# Editing a minibinder against Arabidopsis RIBF1

The target is chloroplastic FAD synthetase 1 (RIBF1) from *Arabidopsis thaliana*.

Target sequence: AEGLSPVAGGIVALGKFDALHIGHRELAIQAARIGTPYLLSFVGLAEVLGWKPRAPIVAKCDRKRVLSSWASYCGNIAPVEFEIEFASVRHLNPQQFVEKLSRELRVCGVVAGENYRFGYRASGDASELVRLCKDFGISAYIINSVMDKNQVSVNTEEEDSKSKERGQVSSTRVRHALAAGDVRYVTELLGRPHRVISRTRTQDLTSKRGRISLQTSSLLNLPPGNGVYKACSLIVGDKHPISCKVIVDTSNLYIETEEERFHNSDESQEFQLLGIEFG

Starting binder sequence: SPEFRDLVQEYMELAEELRKLAKETGDELLKQAAEKISEAIDLLTRAYEIDGGDWELLDLVFEAMQLLDEAKRLIEQAVKT

Co-folded model of the target and the binder:
């Protein structure tokens, strides 16, 4: 007999969970109402396409913190993320993918958004997911999109409805809001302040003339656009957040605060992780 | 990424050259080729930016490559005449 998969018996949310925004959170909430919630993420698409991966919205090392923060919405059970290499599933047709969920991964159910597409050539849709899941003995639940009230109320006109979700919260809207420096709107879309993680040399954590200078190349995820952000927090380890002003330009990120030294650990460590929250 | 931007720029330049030559010569095949390249660029840009699932993104790239292949055939046909 095979050993149990990490998601066996669980309720798996299906989707692309790059931003972990409020729409993604809703899928996890609905999964948690039914059973043990998981997120199923595919990794490695850029490698399949031969493209350089773009900066993630949420740093890999920060994903567990974000998911843990959803526990209060999910009956005090934080959803767990399970990753599959896309190369291993890219050729599966919709039936083969659902068979994998049922027989290999042994899931009890799935939740997906109403515009979910899956399987080779994106040939499966939400209604096919429901039908196939029934055939393979797993439950399927289709969840309505979470709407972005700002976009719906301000400039809603019909565009290309077959390739884009109109009016819904999306990772694309998060990326555009970040690029525009609209961190308050990013907070609304994410349901949390945006946190940027830097892998920072310990020597760079010493304030010089009232500021710390970091290279944008040290950032592990997408910062907001060039600008000045006055209501930020600096997070070093488990210490209380430090209020700060952050200046973002193309090559550098500058942190201004009254603290003289920010690292809280062994000065012999060459690098430390630094969190910067915007808003 | 730099690699994606370079690729898109090369196709944009080709489409502009084809449009210019089509206008100068009246060649409908070159005009059609430029249109297909422009459509492929739109699909590639959408694939790079879209929120769709991984299979959707791969399918957009596949469609773009088909359009680029069609444009190549049109250009080859125009050269023979």
């Amino acid at each position: 007999a095979e050993g149990l998969s990490p998601v066996a018996g669980g309720i798996v949310a299906l989707g692309k969970f790059d931003a972990l925004h409020i729409g993604h959170r809703e899928l996890a909430i609905q999964a948690a109402r039914i059973g043990t919630p998981y997120l199923l993420s595919f990794v490695g698409l850029a490698e399949v396409l031969g493209w350089k991966p773009r900066a993630p919205i949420v740093a890999k090392c920060d994903r567990k913190r974000v998911l843990s923060s959803w526990a209060s919405y999910c009956g005090n059970i934080a959803p767990v993320e399970f990753e599959i290499e896309f190369a291993s599933v890219r050729h599966l047709n919709p039936q083969q993918f659902v068979e994998k969920l049922s027989r290999e991964l042994r899931v009890c159910g799935v939740v997906a958004g109403e515009n979910y597409r899956f399987g080779y050539r994106a040939s499966g849709d939400a209604s096919e997911l429901v039908r196939l899941c029934k055939d393979f003995g797993i439950s399927a639940y289709i969840i309505n999109s979470v709407m972005d009230k700002n976009q719906v109320s301000v400039n809603t006109e019909e565009e290309d409805s077959k390739s884009k979700e109109r009016g819904q919260v999306s990772s694309t809207r998060v990326r555009h809001a970040l690029a525009a420096g609209d961190v308050r709107y990013v907070t609304e879309l994410l349901g949390r302040p945006h946190r940027v993680i830097s892998r920072t040399r310990t020597q760079d954590l010493t304030s010089k003339r009232g500021r710390i200078s970091l290279q944008t190349s040290s950032l592990l995820n997408l910062p907001p656009g060039n600008g000045v952000y006055k209501a930020c927090s600096l997070i070093v380890g488990d210490k209380h957040p430090i209020s700060c002003k952050v200046i973002v330009d193309t090559s550098n990120l500058y942190i201004e605060t009254e603290e003289e030294r920010f690292h809280n650990s062994d000065e012999s460590q060459e690098f430390q992780l630094l969190g910067i929250e915007f808003g | 990424s730099p690699e994606f931007r370079d690729l898109v720029q090369e196709y944009m330049e080709l489409a502009e050259e084809l449009r210019k030559l089509a206008k100068e010569t009246g060649d409908e095949l070159l005009k059609q080729a430029a249109e297909k390249i422009s459509e492929a660029i739109d699909l590639l840009t959408r694939a790079y930016e879209i929120d769709g699932g991984d299979w959707e993104l791969l399918d957009l790239v596949f469609e773009a490559m088909q359009l680029l292949d069609e444009a190549k055939r049109l250009i080859e046909q125009a050269v023979k005449t």

All structures and outcomes here are computed predictions, with no experiment behind them.

## p.Phe4Leu/p.Leu58Phe/p.Phe62Tyr

The predicted effect of p.Phe4Leu/p.Leu58Phe/p.Phe62Tyr is neutral, so the starting design remains the template, the best design so far. In binder helix 1, Leu4 keeps the contact with target Trp51. In helix 3, the larger Phe58 adds target Leu45, Val48 and Leu49 to its neighbours Phe86 and Arg90. However, binder Tyr62 leaves target Arg121 and only grazes Tyr120, so gains and losses may cancel.

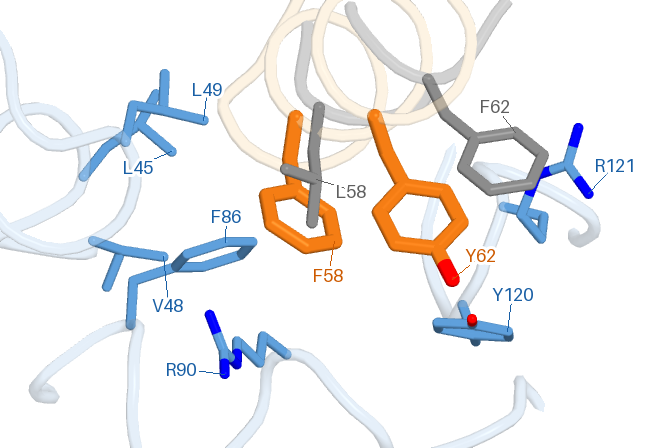
Edits p.Leu58Phe/p.Phe62Tyr, with old side chains gray, new ones orange, and target residues including Phe86, Tyr120 and Arg121 blue. In every panel, a dashed line is a polar contact in that particular model; some don't hold up in repeat predictions, and the text doesn't count them.

## p.Pro2Leu/p.Phe4Leu

With p.Pro2Leu/p.Phe4Leu, the modelled interface holds steady and the template stays. Binder Pro2 has no stable partner, and its replacement merely brushes target Gly50, Trp51 and Lys52. Binder Leu4 still meets target Trp51, while binder Tyr48 loses its backbone hydrogen bond to target Arg54.

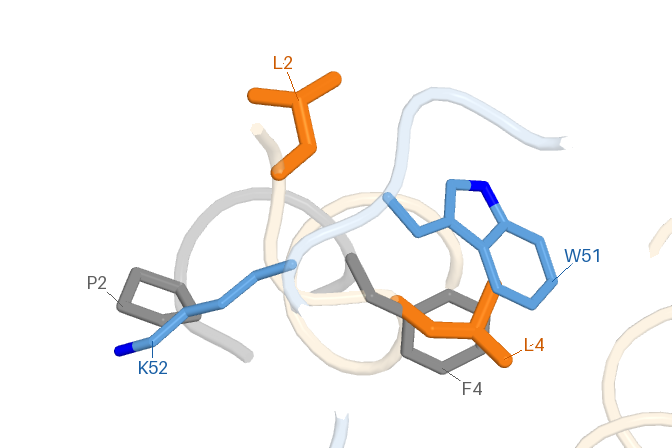
Edits p.Pro2Leu/p.Phe4Leu beside target Trp51 and Lys52.

## p.Phe4Leu

Alone, p.Phe4Leu has a slightly positive predicted effect and enters the template. Leucine rests against target Trp51 as phenylalanine does, but binder Ser1 and Leu7 now join it, and binder Pro2 forms a backbone hydrogen bond with target Lys52. The smaller hydrophobic side chain may let the start of helix 1 settle closer, a benefit that the accompanying edits apparently mask in the earlier variants.

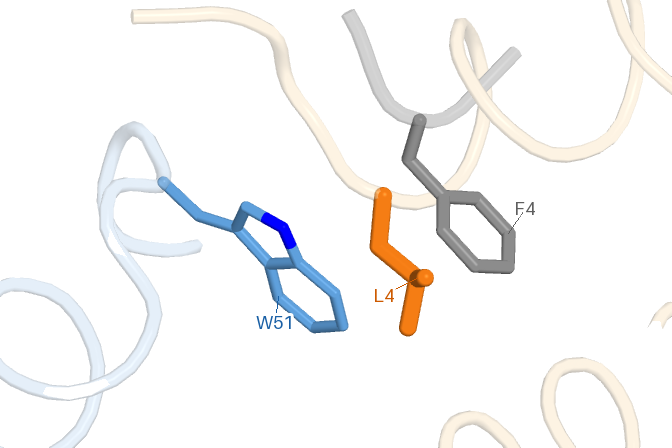
Edit p.Phe4Leu beside target Trp51.

## p.Asp59Gln

The modelled interface deteriorates sharply with p.Asp59Gln, which is discarded. In binder helix 3, Asp59 lies against target Arg121 and forms a salt bridge with it. Glutamine is longer and uncharged, and with it the binder can no longer be placed reliably. Since this is the only edit, the charge pair probably helps anchor the helix.

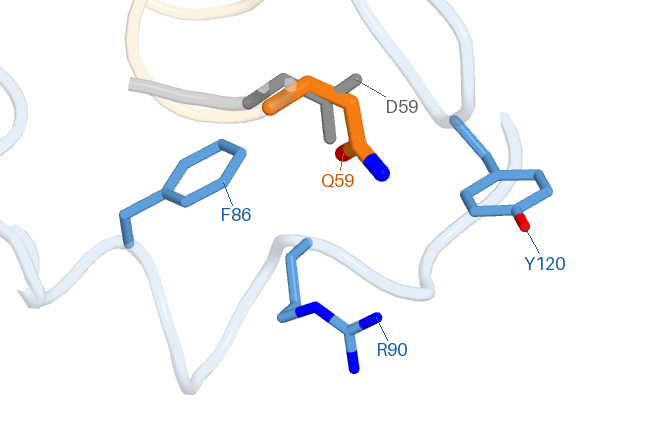
Edit p.Asp59Gln, with the old binder laid onto the new pose, near target Phe86, Arg90 and Tyr120.

## p.Met65Glu

The edit p.Met65Glu makes little predicted difference and is left out. Binder Met65, in helix 3, has no lasting target contact, and glutamate only skims target Leu49 and Trp51, neither of which complements its charge. Small packing gains elsewhere accompany the loss of binder Pro2's bond to target Lys52.

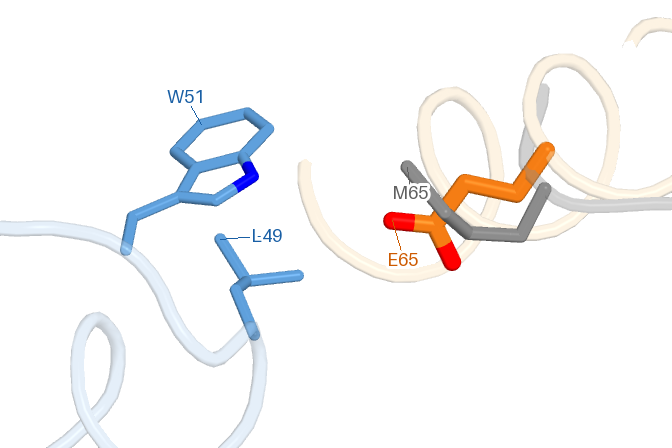
Edit p.Met65Glu near target Leu49 and Trp51.

## p.Leu58Ile

For p.Leu58Ile the predicted effect is negative, so the template keeps leucine. Isoleucine retains target Phe86 and adds Leu49, but the binder's N-terminus loses contacts with target Lys52, and binder Leu7 leaves target Trp51. Unlike leucine or phenylalanine, isoleucine branches right next to the backbone, which may suit helix 3 less well and shift how the binder sits.

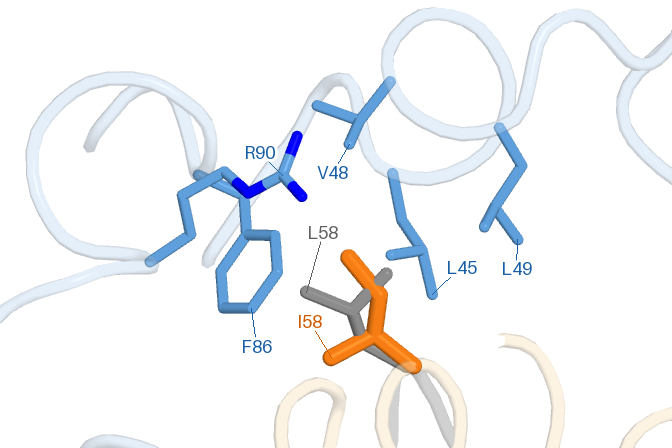
Edit p.Leu58Ile among target Leu45, Val48, Leu49, Phe86 and Arg90.

## p.Thr45Leu

The modelled interface is essentially unchanged by p.Thr45Leu, which is not kept. Neither side chain at this helix 2 position engages the target consistently, so the added hydrophobic surface seems to have nothing to cover.

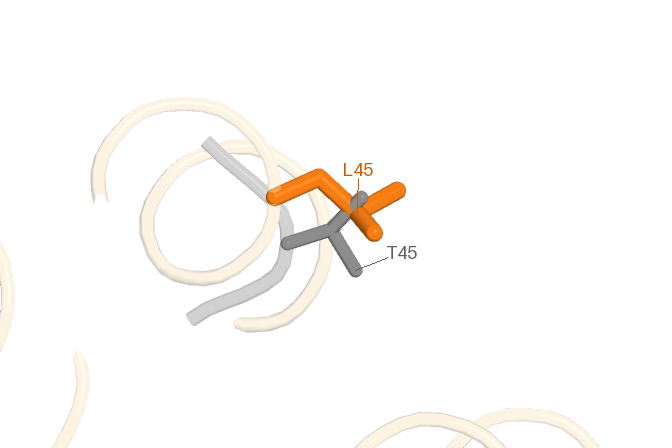
Edit p.Thr45Leu, with no target residue close enough to draw.

## p.Asp6Glu/p.Gly53Thr

With p.Asp6Glu/p.Gly53Thr, the modelled interface improves slightly, and both edits carry forward. In the binder loop before helix 3, Gly53 hardly reaches target Lys16, whereas threonine leans on target Tyr116 and hydrogen-bonds to the backbone of Arg117. Its methyl and hydroxyl groups suit such a mixed site. Binder position 6 has no steady contact either way, making Thr53 the likelier contributor, though the variant does not separate them.

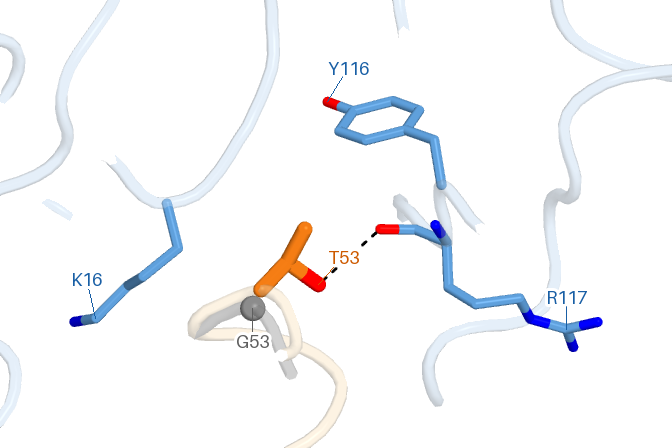
Edit p.Gly53Thr with target Lys16, Tyr116 and Arg117.

## p.Arg5Trp/p.Glu6Asp/p.Thr53Gly

The combination p.Arg5Trp/p.Glu6Asp/p.Thr53Gly has a negative predicted effect and is dropped. Returning to glycine removes the contacts with target Tyr116 and Arg117, while binder positions 5 and 6 in helix 1 stay off the interface. This fits a useful role for Thr53, although the other edits could also matter.

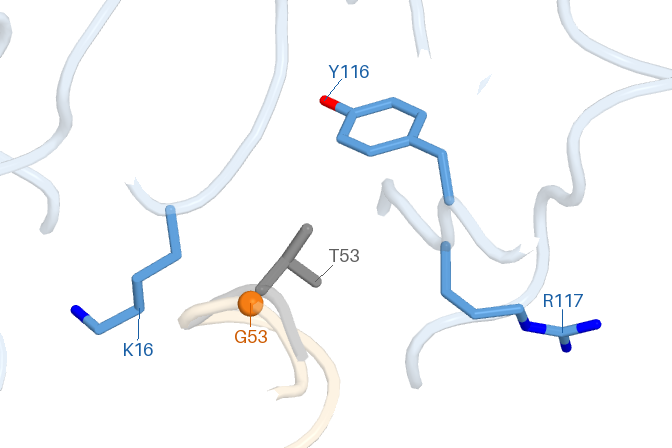
Edit p.Thr53Gly beside target Lys16, Tyr116 and Arg117.

## p.Glu3Ser/p.Leu57Ile

The predicted effect of p.Glu3Ser/p.Leu57Ile is positive, and this variant becomes the template. Near the binder's N-terminus, Ser3 rests against target Lys52, replacing glutamate's hydrogen bond to that residue's backbone. In helix 3, Ile57 keeps target Leu45 and also reaches Lys16, perhaps fitting against the lysine's hydrocarbon stem. Binder Ser1 and Leu7 regain target Trp51, although binder Asp51 lets go of target Thr172. Either edit, or both, could be responsible.

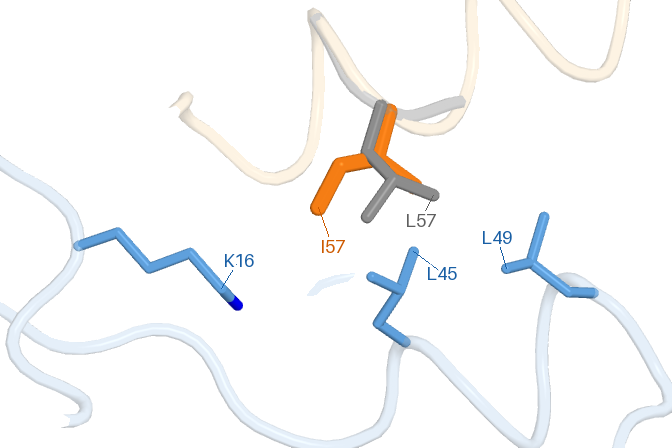
Edit p.Leu57Ile with target Lys16, Leu45 and Leu49.

## p.Ser1Pro/p.Pro2Leu/p.Ile50Gln/p.Asp54Gly

Under p.Ser1Pro/p.Pro2Leu/p.Ile50Gln/p.Asp54Gly, the modelled interface deteriorates and the template stands. The binder's first two residues release target Trp51 and Lys52. In helix 3, removing the Asp54 side chain costs a salt bridge to target Lys16 and most of the packing against Phe42, Leu45 and Phe86. Binder loop position 50, previously just grazing target Thr172, now hydrogen-bonds to target Lys16 and touches Arg54, apparently without making up the difference.

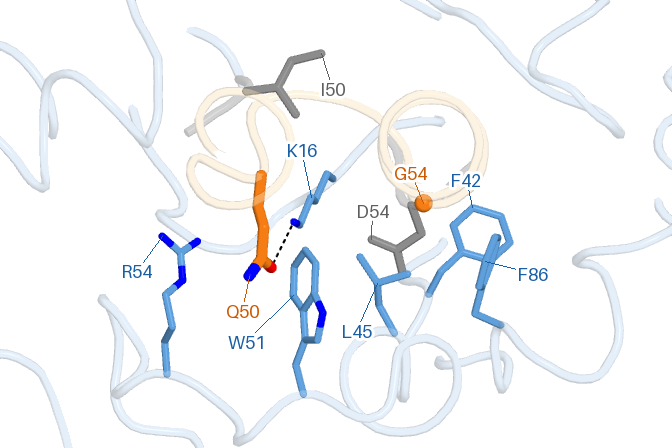
Edits p.Ile50Gln/p.Asp54Gly among target residues including Lys16, Leu45, Arg54 and Phe86.

## p.Pro2Asn/p.Ser3Asp/p.Asp51His/p.Trp55Thr

The predicted effect of p.Pro2Asn/p.Ser3Asp/p.Asp51His/p.Trp55Thr is strongly negative, and none of it is kept. In the template, Trp55 on helix 3 fills a pocket lined by target Phe42, Phe86, Val89, Phe97 and Phe118, a space that threonine is probably too small to occupy. Binder Pro2 and Ser3 also contact target Lys52, and binder Asp51 meets target Ser170 and Ser171. The variant has no dependable placement, and the damage cannot be assigned to one edit.

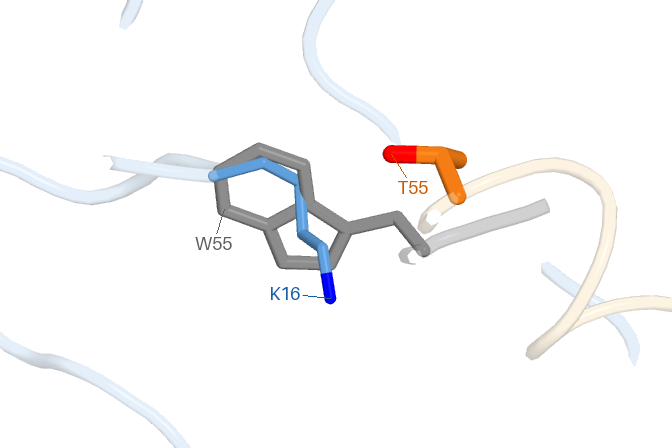
Edit p.Trp55Thr, with the old binder laid onto the new pose, near target Lys16.

## p.Ser3Glu/p.Glu6Asp/p.Thr53Gly

The modelled interface deteriorates with the reversions p.Ser3Glu/p.Glu6Asp/p.Thr53Gly, so the template is unchanged. Binder Glu3 still touches target Lys52 and position 6 remains unengaged, but Gly53 again gives up target Tyr116 and Arg117. The binder's N-terminal region also loses some packing on target Trp51 and its backbone bond to Lys52. Thr53 again looks useful, though it has always changed together with position 6.

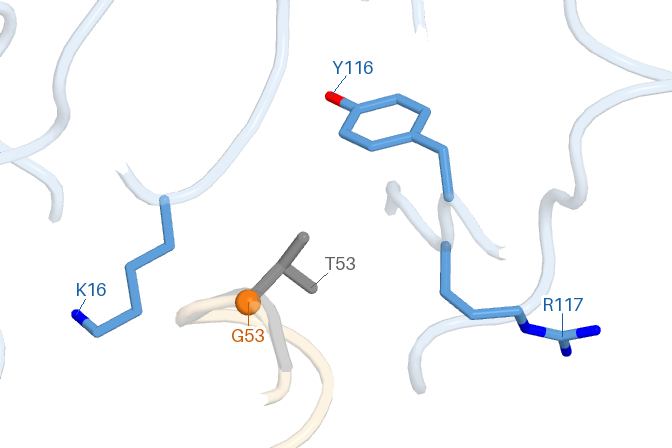
Edit p.Thr53Gly near target Lys16, Tyr116 and Arg117.

## p.Ser1Lys/p.Met12Lys/p.Lys36Leu/p.Phe62Met/p.Gln66Glu

Together, p.Ser1Lys/p.Met12Lys/p.Lys36Leu/p.Phe62Met/p.Gln66Glu have a slightly positive predicted effect, and all enter the template. In binder helix 3, Glu66 forms a salt bridge with target Arg121, where glutamine has no steady partner. Flexible Met62 keeps that arginine and adds target Tyr120. Binder position 1 moves from target Trp51 to Gly50, while positions 12 and 36 stay off the interface. Better complementarity around Arg121 is a plausible explanation, but no edit is isolated.

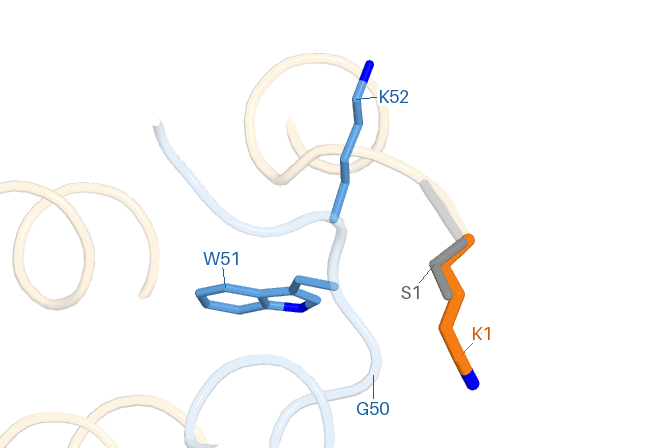
Edit p.Ser1Lys beside target Gly50, Trp51 and Lys52.

## p.Lys1Gln/p.Asp51His/p.Trp55Lys

With p.Lys1Gln/p.Asp51His/p.Trp55Lys, the modelled interface deteriorates severely, and the variant is set aside. No trustworthy arrangement remains for reading new contacts. In the template, binder Lys1 touches target Gly50, binder Asp51 bonds to the backbone of target Ser171 and Thr172, and binder Trp55 occupies the aromatic pocket. Burying a charged lysine there would probably be costly, but both variants that replace Trp55 also carry His51, which may share the blame.

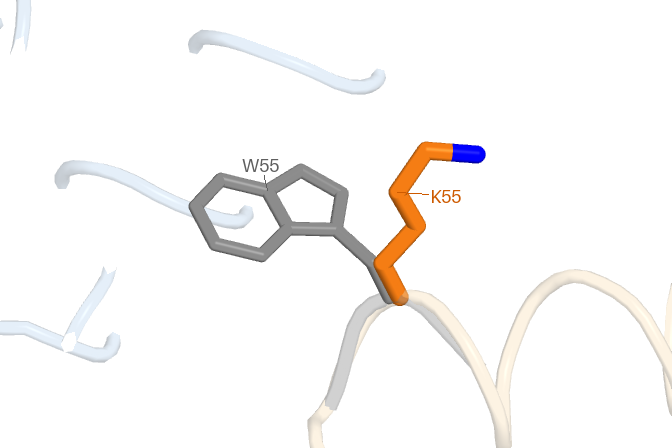
Edit p.Trp55Lys, with the old binder laid onto the new pose and no target residue close enough to draw.

## p.Thr81Glu

The predicted effect of p.Thr81Glu is negligible, and threonine stays. The binder's last residue makes no steady target contact in either form. Elsewhere, binder Lys1 trades target Gly50 for a salt bridge with Glu47, with no evident net benefit.

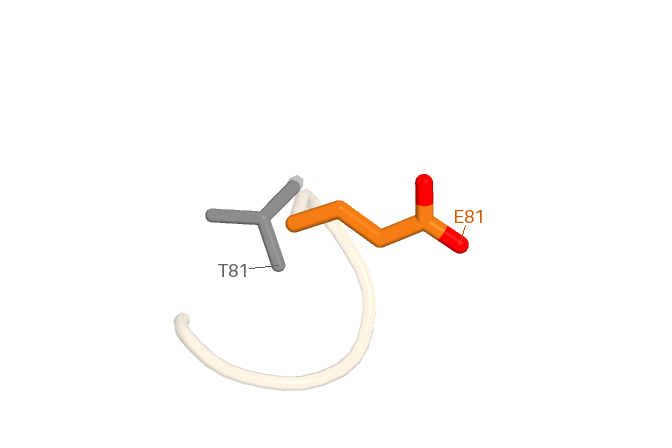
Edit p.Thr81Glu, with no target residue within drawing range.

## p.Lys1Arg/p.Thr81Glu

The pair p.Lys1Arg/p.Thr81Glu leaves the modelled interface about level and is not adopted. Binder Arg1 keeps target Gly50 and adds Trp51, while binder Glu81 remains free. Binder Trp55 loses its packing on target Arg90, which may help offset the gain.

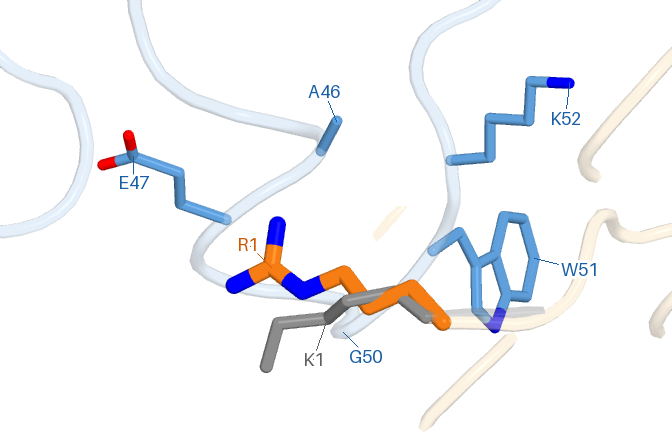
Edit p.Lys1Arg near target residues including Glu47, Gly50 and Trp51.

## p.Thr45Leu/p.Glu63Gln

For p.Thr45Leu/p.Glu63Gln, the predicted effect is neutral and the template stays. Binder position 45 again finds no partner, and position 63 in helix 3 only skims target Arg121, charged or not. The contrast with p.Asp59Gln suggests that an acid near this arginine matters when it is placed to form a salt bridge.

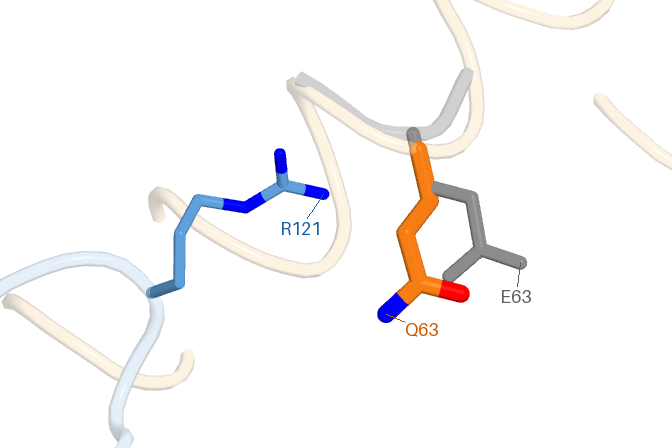
Edit p.Glu63Gln beside target Arg121.

## The final design

The best design carries p.Ser1Lys/p.Glu3Ser/p.Phe4Leu/p.Asp6Glu/p.Met12Lys/p.Lys36Leu/p.Gly53Thr/p.Leu57Ile/p.Phe62Met/p.Gln66Glu. Its modelled interface improves greatly over the start and is predicted with confidence.

Final binder sequence: KPSLRELVQEYKELAEELRKLAKETGDELLKQAAELISEAIDLLTRAYEIDGTDWEILDLVMEAMELLDEAKRLIEQAVKT

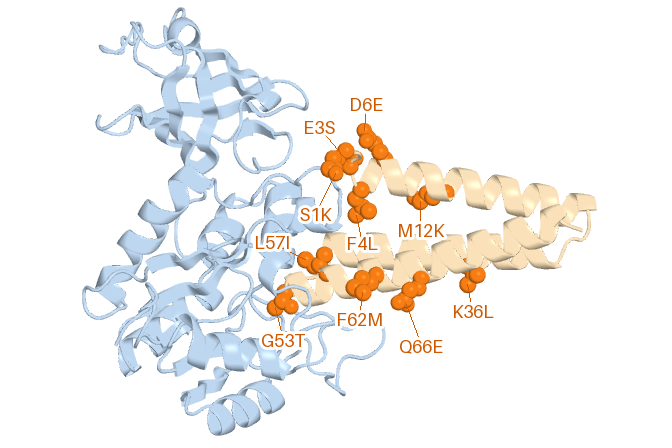
The whole final complex, with the target pale blue, the binder pale orange and side chains that differ from the start as orange spheres.

## What RIBF1 wants from a binder

The predictions favor an interface built on binder helix 3. Its large aromatic Trp55 fills the target's phenylalanine-rich pocket, while hydrophobic Ile57, Leu58 and Val61 cover the patch around target Leu45, Leu49 and Phe86. Acids complement the neighbouring positive charges: binder Asp54 pairs with target Lys16, and binder Asp59 and Glu66 with target Arg121. Of these acids, only Asp59 is tested alone.

At the edges, the predictions favor binder Leu4 against target Trp51 and, on evidence from combined edits, small polar loop residues that bond to the target backbone: binder Asp51 to target Ser171 and Thr172, and binder Thr53 to target Arg117.

They argue against neutralizing binder Asp59 or placing isoleucine at 58, and against combinations that replace Trp55 and Asp51 or put glycine at 53 or 54. Edits away from the interface, at binder positions 45 and 81, bring no predicted gain.